The target is a bacterial DUF5615 family PIN-like protein.

Target sequence: MKLLLDQNLSFRFLDQLSARFPGSTQTRTAGLDRASDLQVWEYAKQNDLTVVTKDMDFYEIALARGIPPKIVWLRCGNVSNRYLLALLLKEADTIAAFIEEPESICLELP

Starting minibinder sequence: NPEERKNLVFGLLKIARKYGIKHHYIKIAKDGKVFVVFLDKNGKKLKEVEIKSIEHARRVVKEFKAQ

Predicted starting complex, target first:
């Protein structure tokens, strides 16, 4: 189970996520820092990544185009990086179950 | 149709937030039917329900909260 963190999530989360989500990346790390939402979506599809984002636009793309990729939507507003990382680690089992479920499309957190 | 499905999904999410329901995700079956899956805090599936309308979503969420 591999995640693609969008540009609004720190690439510094990757090391702390690696135990549960090995092979995960972030848009800046993947060379996608200037890419459109659709280009990011296509990259995730081609590389078997689940998009983790604060942006509702990815949810809308998933509803229009289907899976893959699946979308984890972080609806948490203006919060610290410490809070975001803690949320992802706390919800890791929920995220894993969501990714493993056939036909699941979108998970909203928290 | 896709626009109706989008409106149904976002309506459901708004209702779930209003009632404080956490730990759920959306499934869309191949035939286009929309399901909400409710989970416990550990990610275990508690209930899976087809959502047919905004009014139906409201009833489903209220019933789940009351449990």

All structures and outcomes described here come from computation, and none has been measured by experiment.

Does the binder mutation F10→Y compromise recognition of the target? Yes, predicted recognition is compromised, and the starting design remains the template, the best design so far and the basis of the next mutant. In the binder's first helix, F10 rests against target M56, Y59, E60, L63 and W73. Tyrosine adds a hydrogen bond to E60 but gives up Y59 and W73, and binder K6 loses its contact with target L63. The new polar bond apparently does not repay the lost aromatic packing.

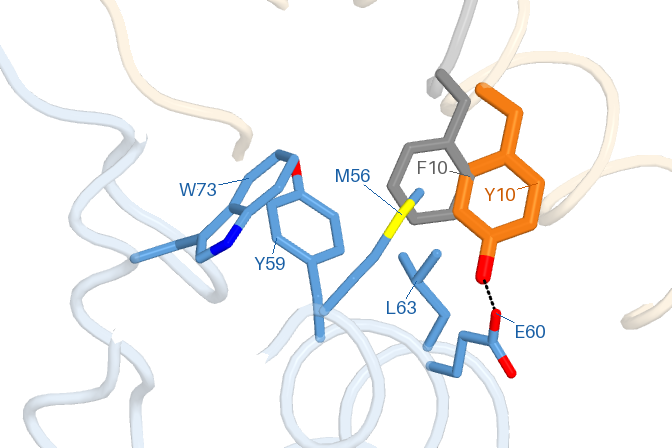
Binder F10→Y, with the old side chain in gray, the new one in orange, and target M56, Y59, E60, L63 and W73 in blue. Each close-up shows one of several predicted models, with close polar atoms joined by dashes; the text follows the consensus of the predictions, so the two can differ.

Does the I28→R mutant bind the target more tightly than the template does? No, it is predicted to bind far less tightly. I28, in the binder's first strand, forms a backbone hydrogen bond with target E103 and lays its side chain against target I105. With arginine, the binder cannot be placed reliably, so its new contacts are unknown. A long, charged side chain probably suits this nonpolar contact poorly.

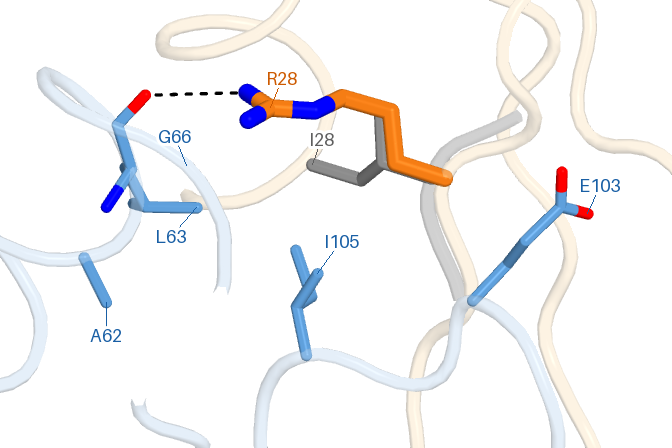
Binder I28→R, shown with target A62, L63, G66, E103 and I105.

How does F10→I with H23→N rate as a modification to binding? Harmful, according to the prediction. Isoleucine only grazes target L63, where the binder's phenylalanine covers a broad patch. In a binder loop, asparagine loses the hydrogen bond from H23 to target E91 and just brushes target P110. Both smaller residues give up contacts, and either could account for the decline.

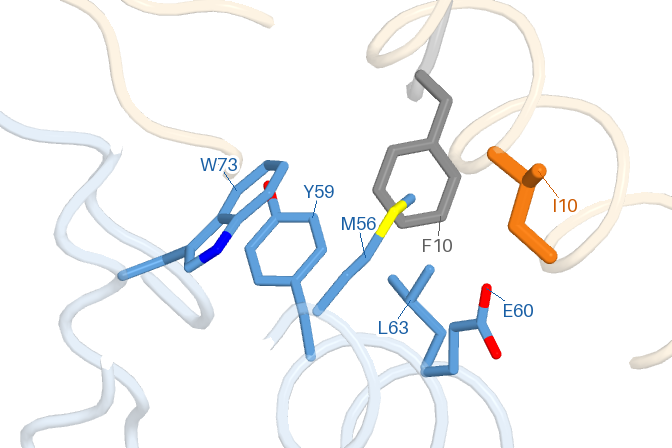
Binder F10→I amid target M56, Y59, E60, L63 and W73.

Does H23→Q with G43→T do anything to binding at all? Yes, it greatly weakens predicted binding. Both positions lie in binder loops: H23 hydrogen-bonds to target E91, and G43 skims target D93, T94 and A97. The mutant has no dependable bound arrangement. Glutamine may miss the hydrogen bond, or threonine may strain a loop that needs glycine's flexibility, but the two effects cannot be separated.

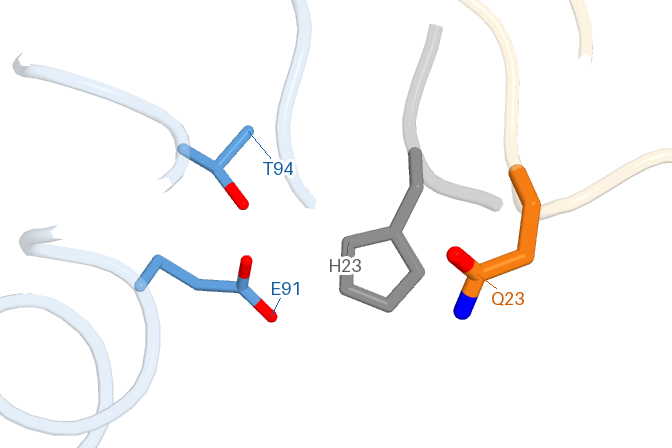
Binder H23→Q beside target E91 and T94.

Does P2→S with Y25→F compromise recognition of the target? No, predicted recognition improves, and both mutations enter the template. Binder position 2, at the start of the first helix, makes no lasting target contact as either residue. In the first strand, F25 meets the same target residues as Y25: F98, E101, S104 and L107. Shedding the hydroxyl may suit this partly nonpolar surface, but the contacts do not explain the gain or show which mutation supplies it.

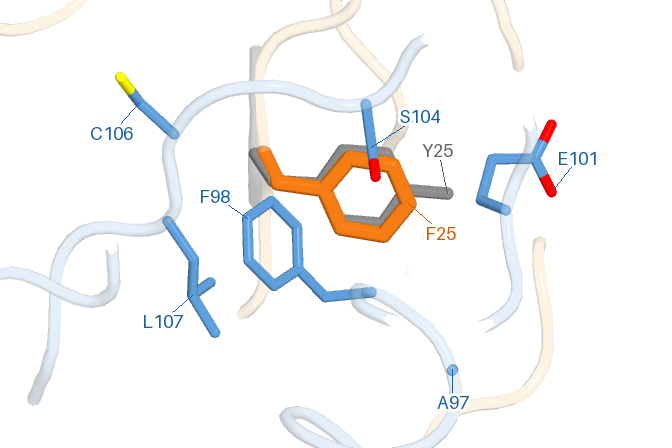
Binder Y25→F, with target residues including F98, E101, S104 and L107.

Does the K22→E mutant hold the target more tightly than the template does? No, less tightly in the model. K22 sits in a binder loop with no persistent target contact, and glutamate there makes only a glancing one with target P110. Added negative charge may be unwelcome near this acidic face of the target, although no specific contact accounts for the loss.

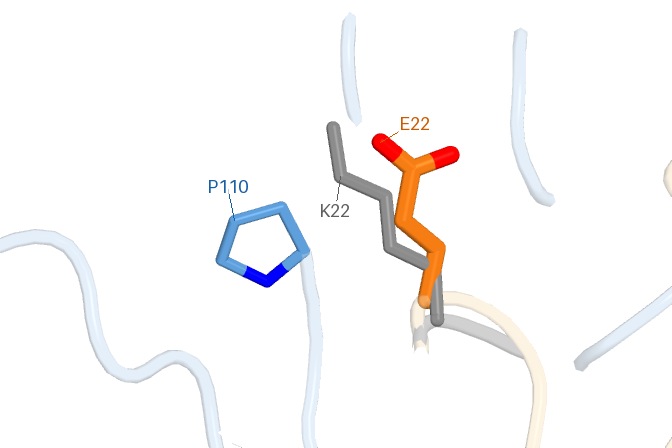
Binder K22→E near target P110.

How does L13→R with K27→A rate as a change to binding? Very harmful, the prediction suggests, and no trustworthy complex emerges. In the template, helix residue L13 leans on target Y59, while strand residue K27 lies along target E101, E103 and S104 and forms a salt bridge with E101. Arginine brings charge to a hydrophobic contact, and alanine cannot make the bridge. Either or both could be responsible.

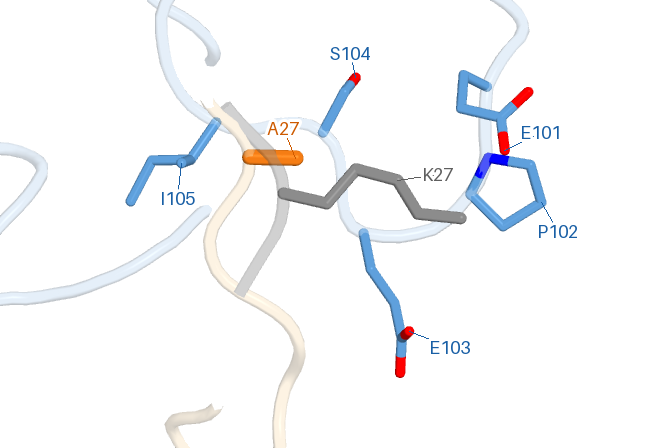
Binder K27→A, with the mutant laid onto the template's pose beside target E101, P102, E103, S104 and I105.

Does F10→Y with R17→E make any difference to binding? Yes, it weakens computed binding sharply. Binder Y10 again hydrogen-bonds to target E60 and loses target Y59. Farther along the helix, the template's R17 forms a salt bridge with target E108 while lying close to the like-charged target R75, and glutamate bridges to R75 instead. That exchange looks attractive, but it does not rescue a mutant carrying Y10, which is already unfavorable alone.

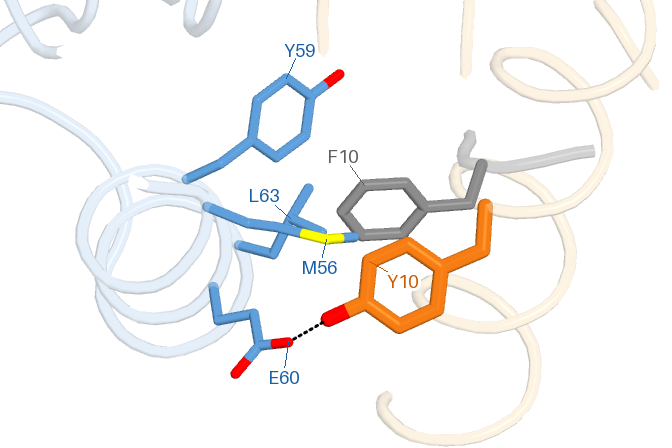
Binder F10→Y against target M56, Y59, E60 and L63.

Does V9→F with F25→Y compromise recognition of the target? Yes, predicted recognition is severely compromised, and the binder's placement becomes uncertain. The template's V9, in the first helix, nestles against target Y59 and L63, and its F25 covers the patch around target F98 and L107. Since the starting design accommodates Y25, suspicion falls mainly on a ring too bulky for position 9, though that mutation is not tested alone.

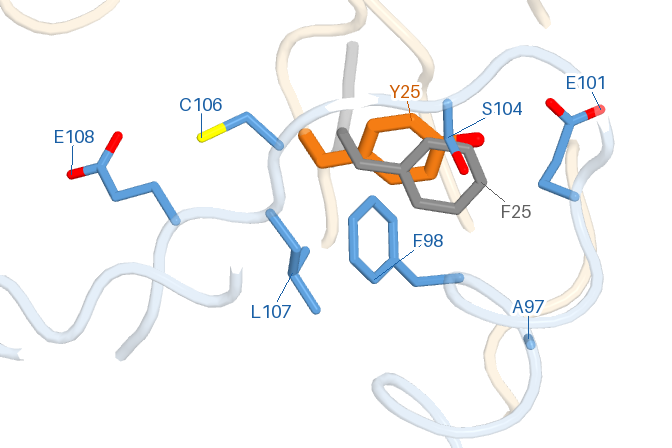
Binder F25→Y, with target residues including F98, E101, S104 and L107.

Does the K30→Y mutant bind more tightly than the template does? No, it is expected to bind much less tightly. K30, in the loop after the binder's first strand, uses its backbone to hydrogen-bond with target E103, whereas tyrosine hardly reaches that residue. The ring may shift the loop, but this small change in contacts does not fully explain so large a drop.

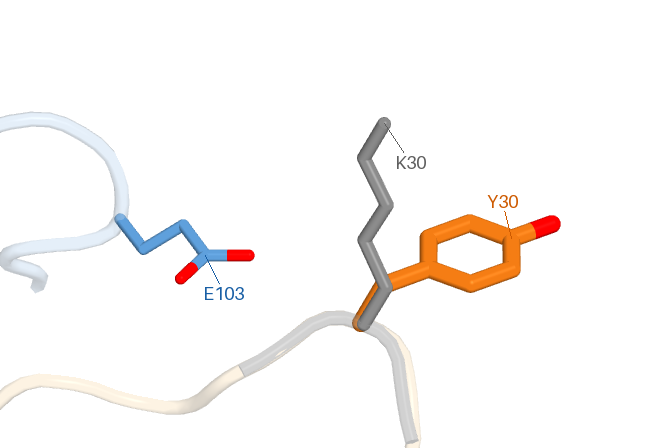
Binder K30→Y next to target E103.

How does R5→E with R17→M rate as a modification to binding? Very harmful, by prediction. Both lie in the binder's first helix. Position 5 loses its faint contact with target L63, and M17 settles against target W73 and R75 without arginine's salt bridge to target E108. Binder K22, H23 and H24 gain contacts with target P110, E91 and E108, respectively, while binder F10 loses target Y59. The losses, perhaps with the more negative charge, seem to outweigh the gains.

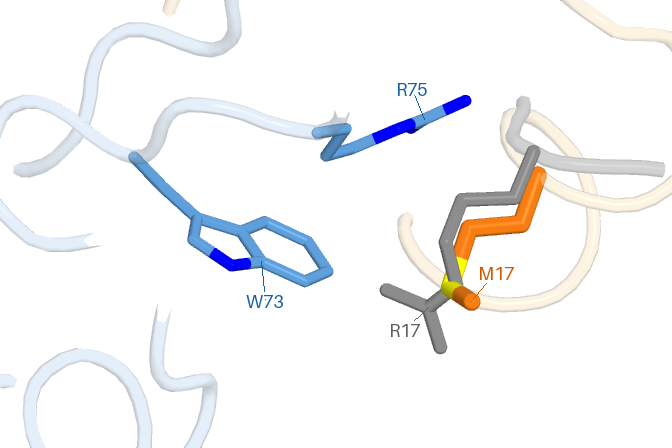
Binder R17→M near target W73 and R75, with the old binder laid onto the new pose.

Does H24→R do anything to binding at all? Yes, it strengthens predicted binding, and R24 joins the template. In the binder's first strand, histidine only brushes target L107 and E108. Arginine lies against E108, forms a salt bridge with it, and hydrogen-bonds to the target backbone at E108 and P110. Its reach and positively charged, hydrogen-donating tip probably suit this acidic end of the target chain.

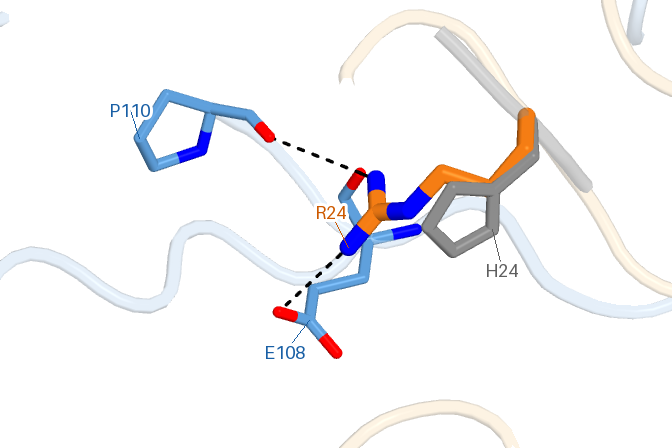
Binder H24→R beside target E108 and P110.

Does I28→K compromise recognition of the target? Yes, modelled recognition suffers greatly. Lysine keeps the strand's backbone bond to target E103 and its contact with target I105, and adds a hydrogen bond to the backbone of target L63. Elsewhere, binder F10 gains target W73, and binder L13 gains packing against target E108 as binder R24 loses it. These contacts do not readily explain the drop. As with arginine, the cost may come from partly burying a charge where isoleucine fits.

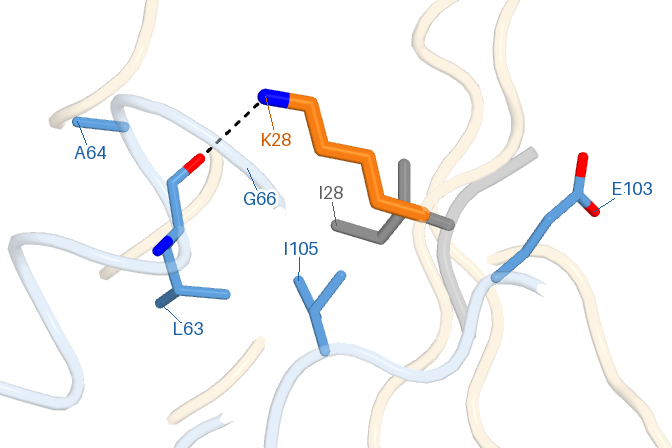
Binder I28→K among target L63, A64, G66, E103 and I105.

Does the mutant with A29→S and L39→M bind more tightly than the template does? Yes, it is predicted to bind more tightly, and it becomes the template. Binder position 29, in the first strand, stays in marginal contact with target E103, and position 39, in the second, still rests on target T94. Flexible methionine may fit better, or serine may suit the polar surroundings, but the unchanged contacts leave the cause open.

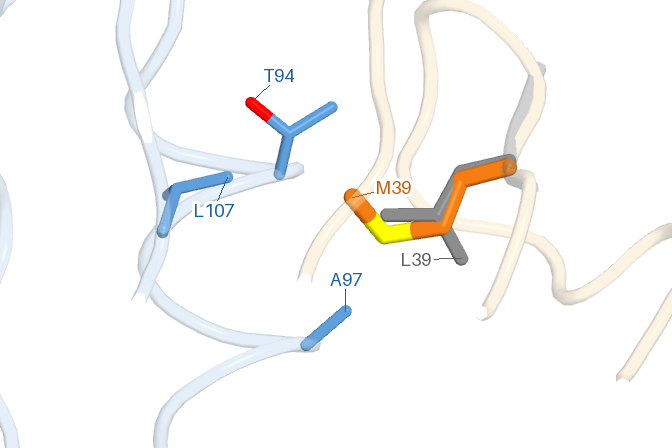
Binder L39→M near target T94, A97 and L107.

How does M39→G with E48→R rate as a change to binding? Most likely very harmful, as the prediction is far poorer and gives no reliable complex. Glycine removes the binder side chain that meets target T94 and may loosen the second strand. In the third strand, binder E48 sits near the like-charged target E101, so arginine might seem helpful. Any such benefit is hidden in this pairing.

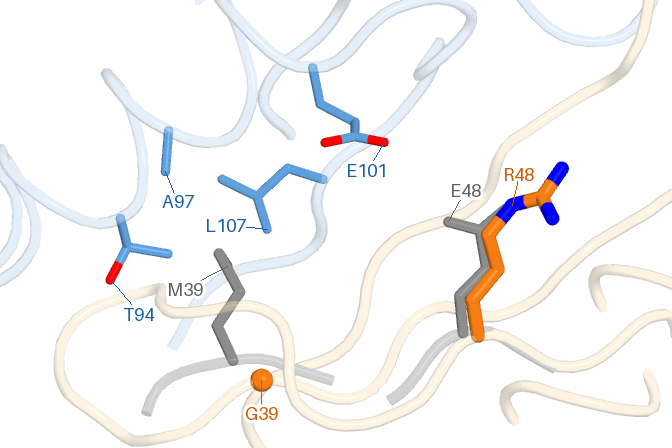
Binder M39→G and E48→R, with target T94, A97, E101 and L107.

Does F10→Y with F25→M have any effect on binding? Yes, it weakens predicted binding. Binder Y10 makes its hydrogen bond to target E60, this time keeping target Y59 and L63 but losing M56 and W73. Binder M25 retains target F98, E101 and L107 but not S104, and binder R24 loses its bond to the backbone of target E108. Thinner packing at either aromatic position could explain the result.

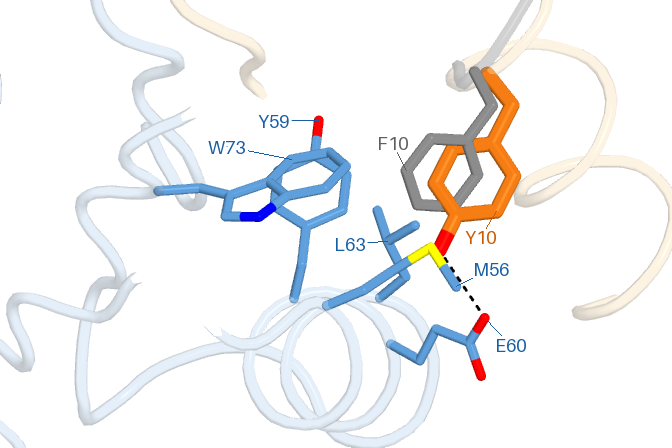
Binder F10→Y, shown with target M56, Y59, E60, L63 and W73.

Does F10→M with R17→E compromise recognition of the target? Yes, recognition is predicted to suffer. Of the target patch that binder F10 covers, methionine keeps only Y59. Binder E17 again trades the salt bridge with target E108 for one with target R75. Binder K30 gains a backbone bond to target E103, while binder R24 loses its bond to the E108 backbone. The missing ring and the reduced contact with E108 are both plausible causes.

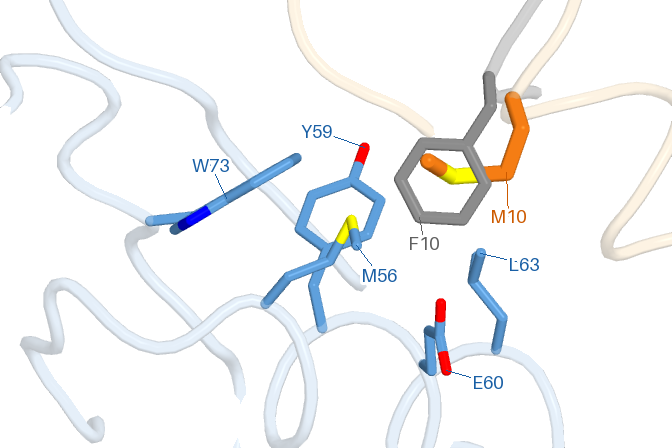
Binder F10→M amid target M56, Y59, E60, L63 and W73.

Does the S29→E mutant bind the target more tightly than the template does? No, less tightly, according to the model. Serine in the binder's first strand scarcely meets target E103, whereas glutamate presses against it. The extra contact brings negative charges together, and their repulsion probably costs more than the packing returns.

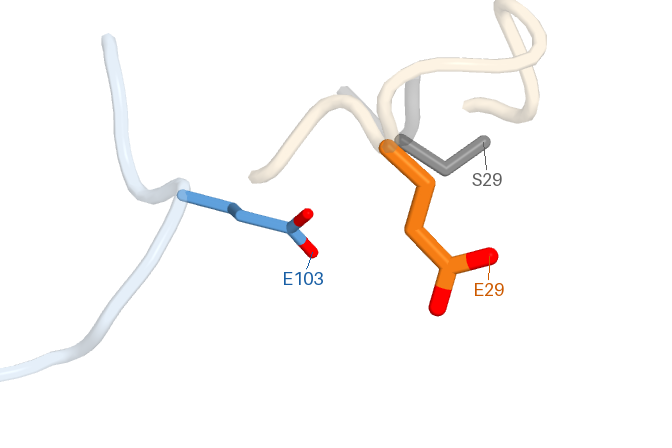
Binder S29→E next to target E103.

How does R24→Q with E48→L rate as a modification to binding? Harmful, the prediction indicates. Binder Q24 only skims target L107 and E108, without arginine's salt bridge or its hydrogen bond to the E108 backbone. Binder L48 removes a negative charge near target E101 but makes little contact. Losing R24 is the likelier cause, given its benefit when introduced alone, though leucine may contribute.

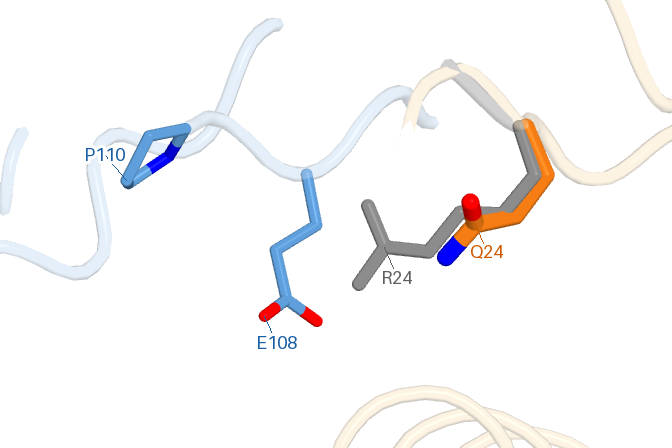
Binder R24→Q beside target E108 and P110.

The best design overall carries P2→S, H24→R, Y25→F, A29→S and L39→M. It is predicted to bind far better than the starting design, and its interface is modelled with confidence.

Final sequence: NSEERKNLVFGLLKIARKYGIKHRFIKISKDGKVFVVFMDKNGKKLKEVEIKSIEHARRVVKEFKAQ

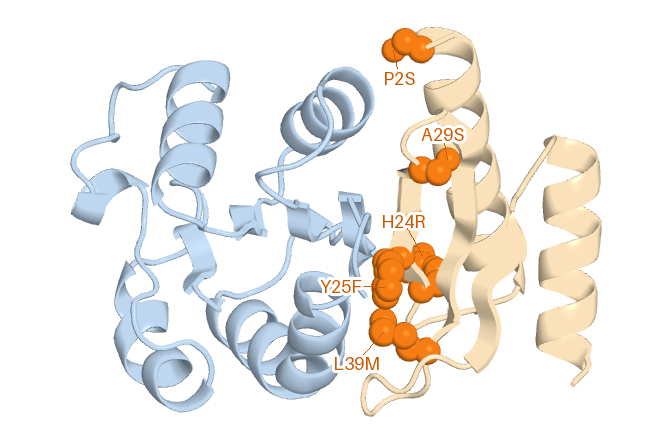
The whole final complex, with the target in pale blue, the binder in pale orange and the side chains that differ from the start as orange spheres.

The predictions favor a binder that sets a hydrophobic helix face against target Y59 and L63 and pairs a strand with the target backbone. On the binder's helix, V9 and L13 flank F10, whose ring also reaches target M56, E60 and W73. On the strand, binder I26 and I28 make backbone bonds along target E103, I105 and C106. Position 28 does best with its nonpolar isoleucine, and the best designs present F25 to target F98 and L107.

Around this core, the predictions favor positive side chains facing the target's acids: binder R17 and R24 at target E108, and binder K27 and K45 at target E101. R24 is the only gain traced to a single mutation. Binder H23 adds a hydrogen bond to target E91, and binder M39 adds packing against target T94.

The clearest things to avoid in the binder are tyrosine at 10 or 30, positive charge at 28, and glutamate at 22 or 29. On the weaker evidence of paired mutations, the predictions also favor keeping position 9 small, a ring at 10, position 13 nonpolar, positive charges at 17 and 27, histidine at 23 and a substantial hydrophobic side chain at 39.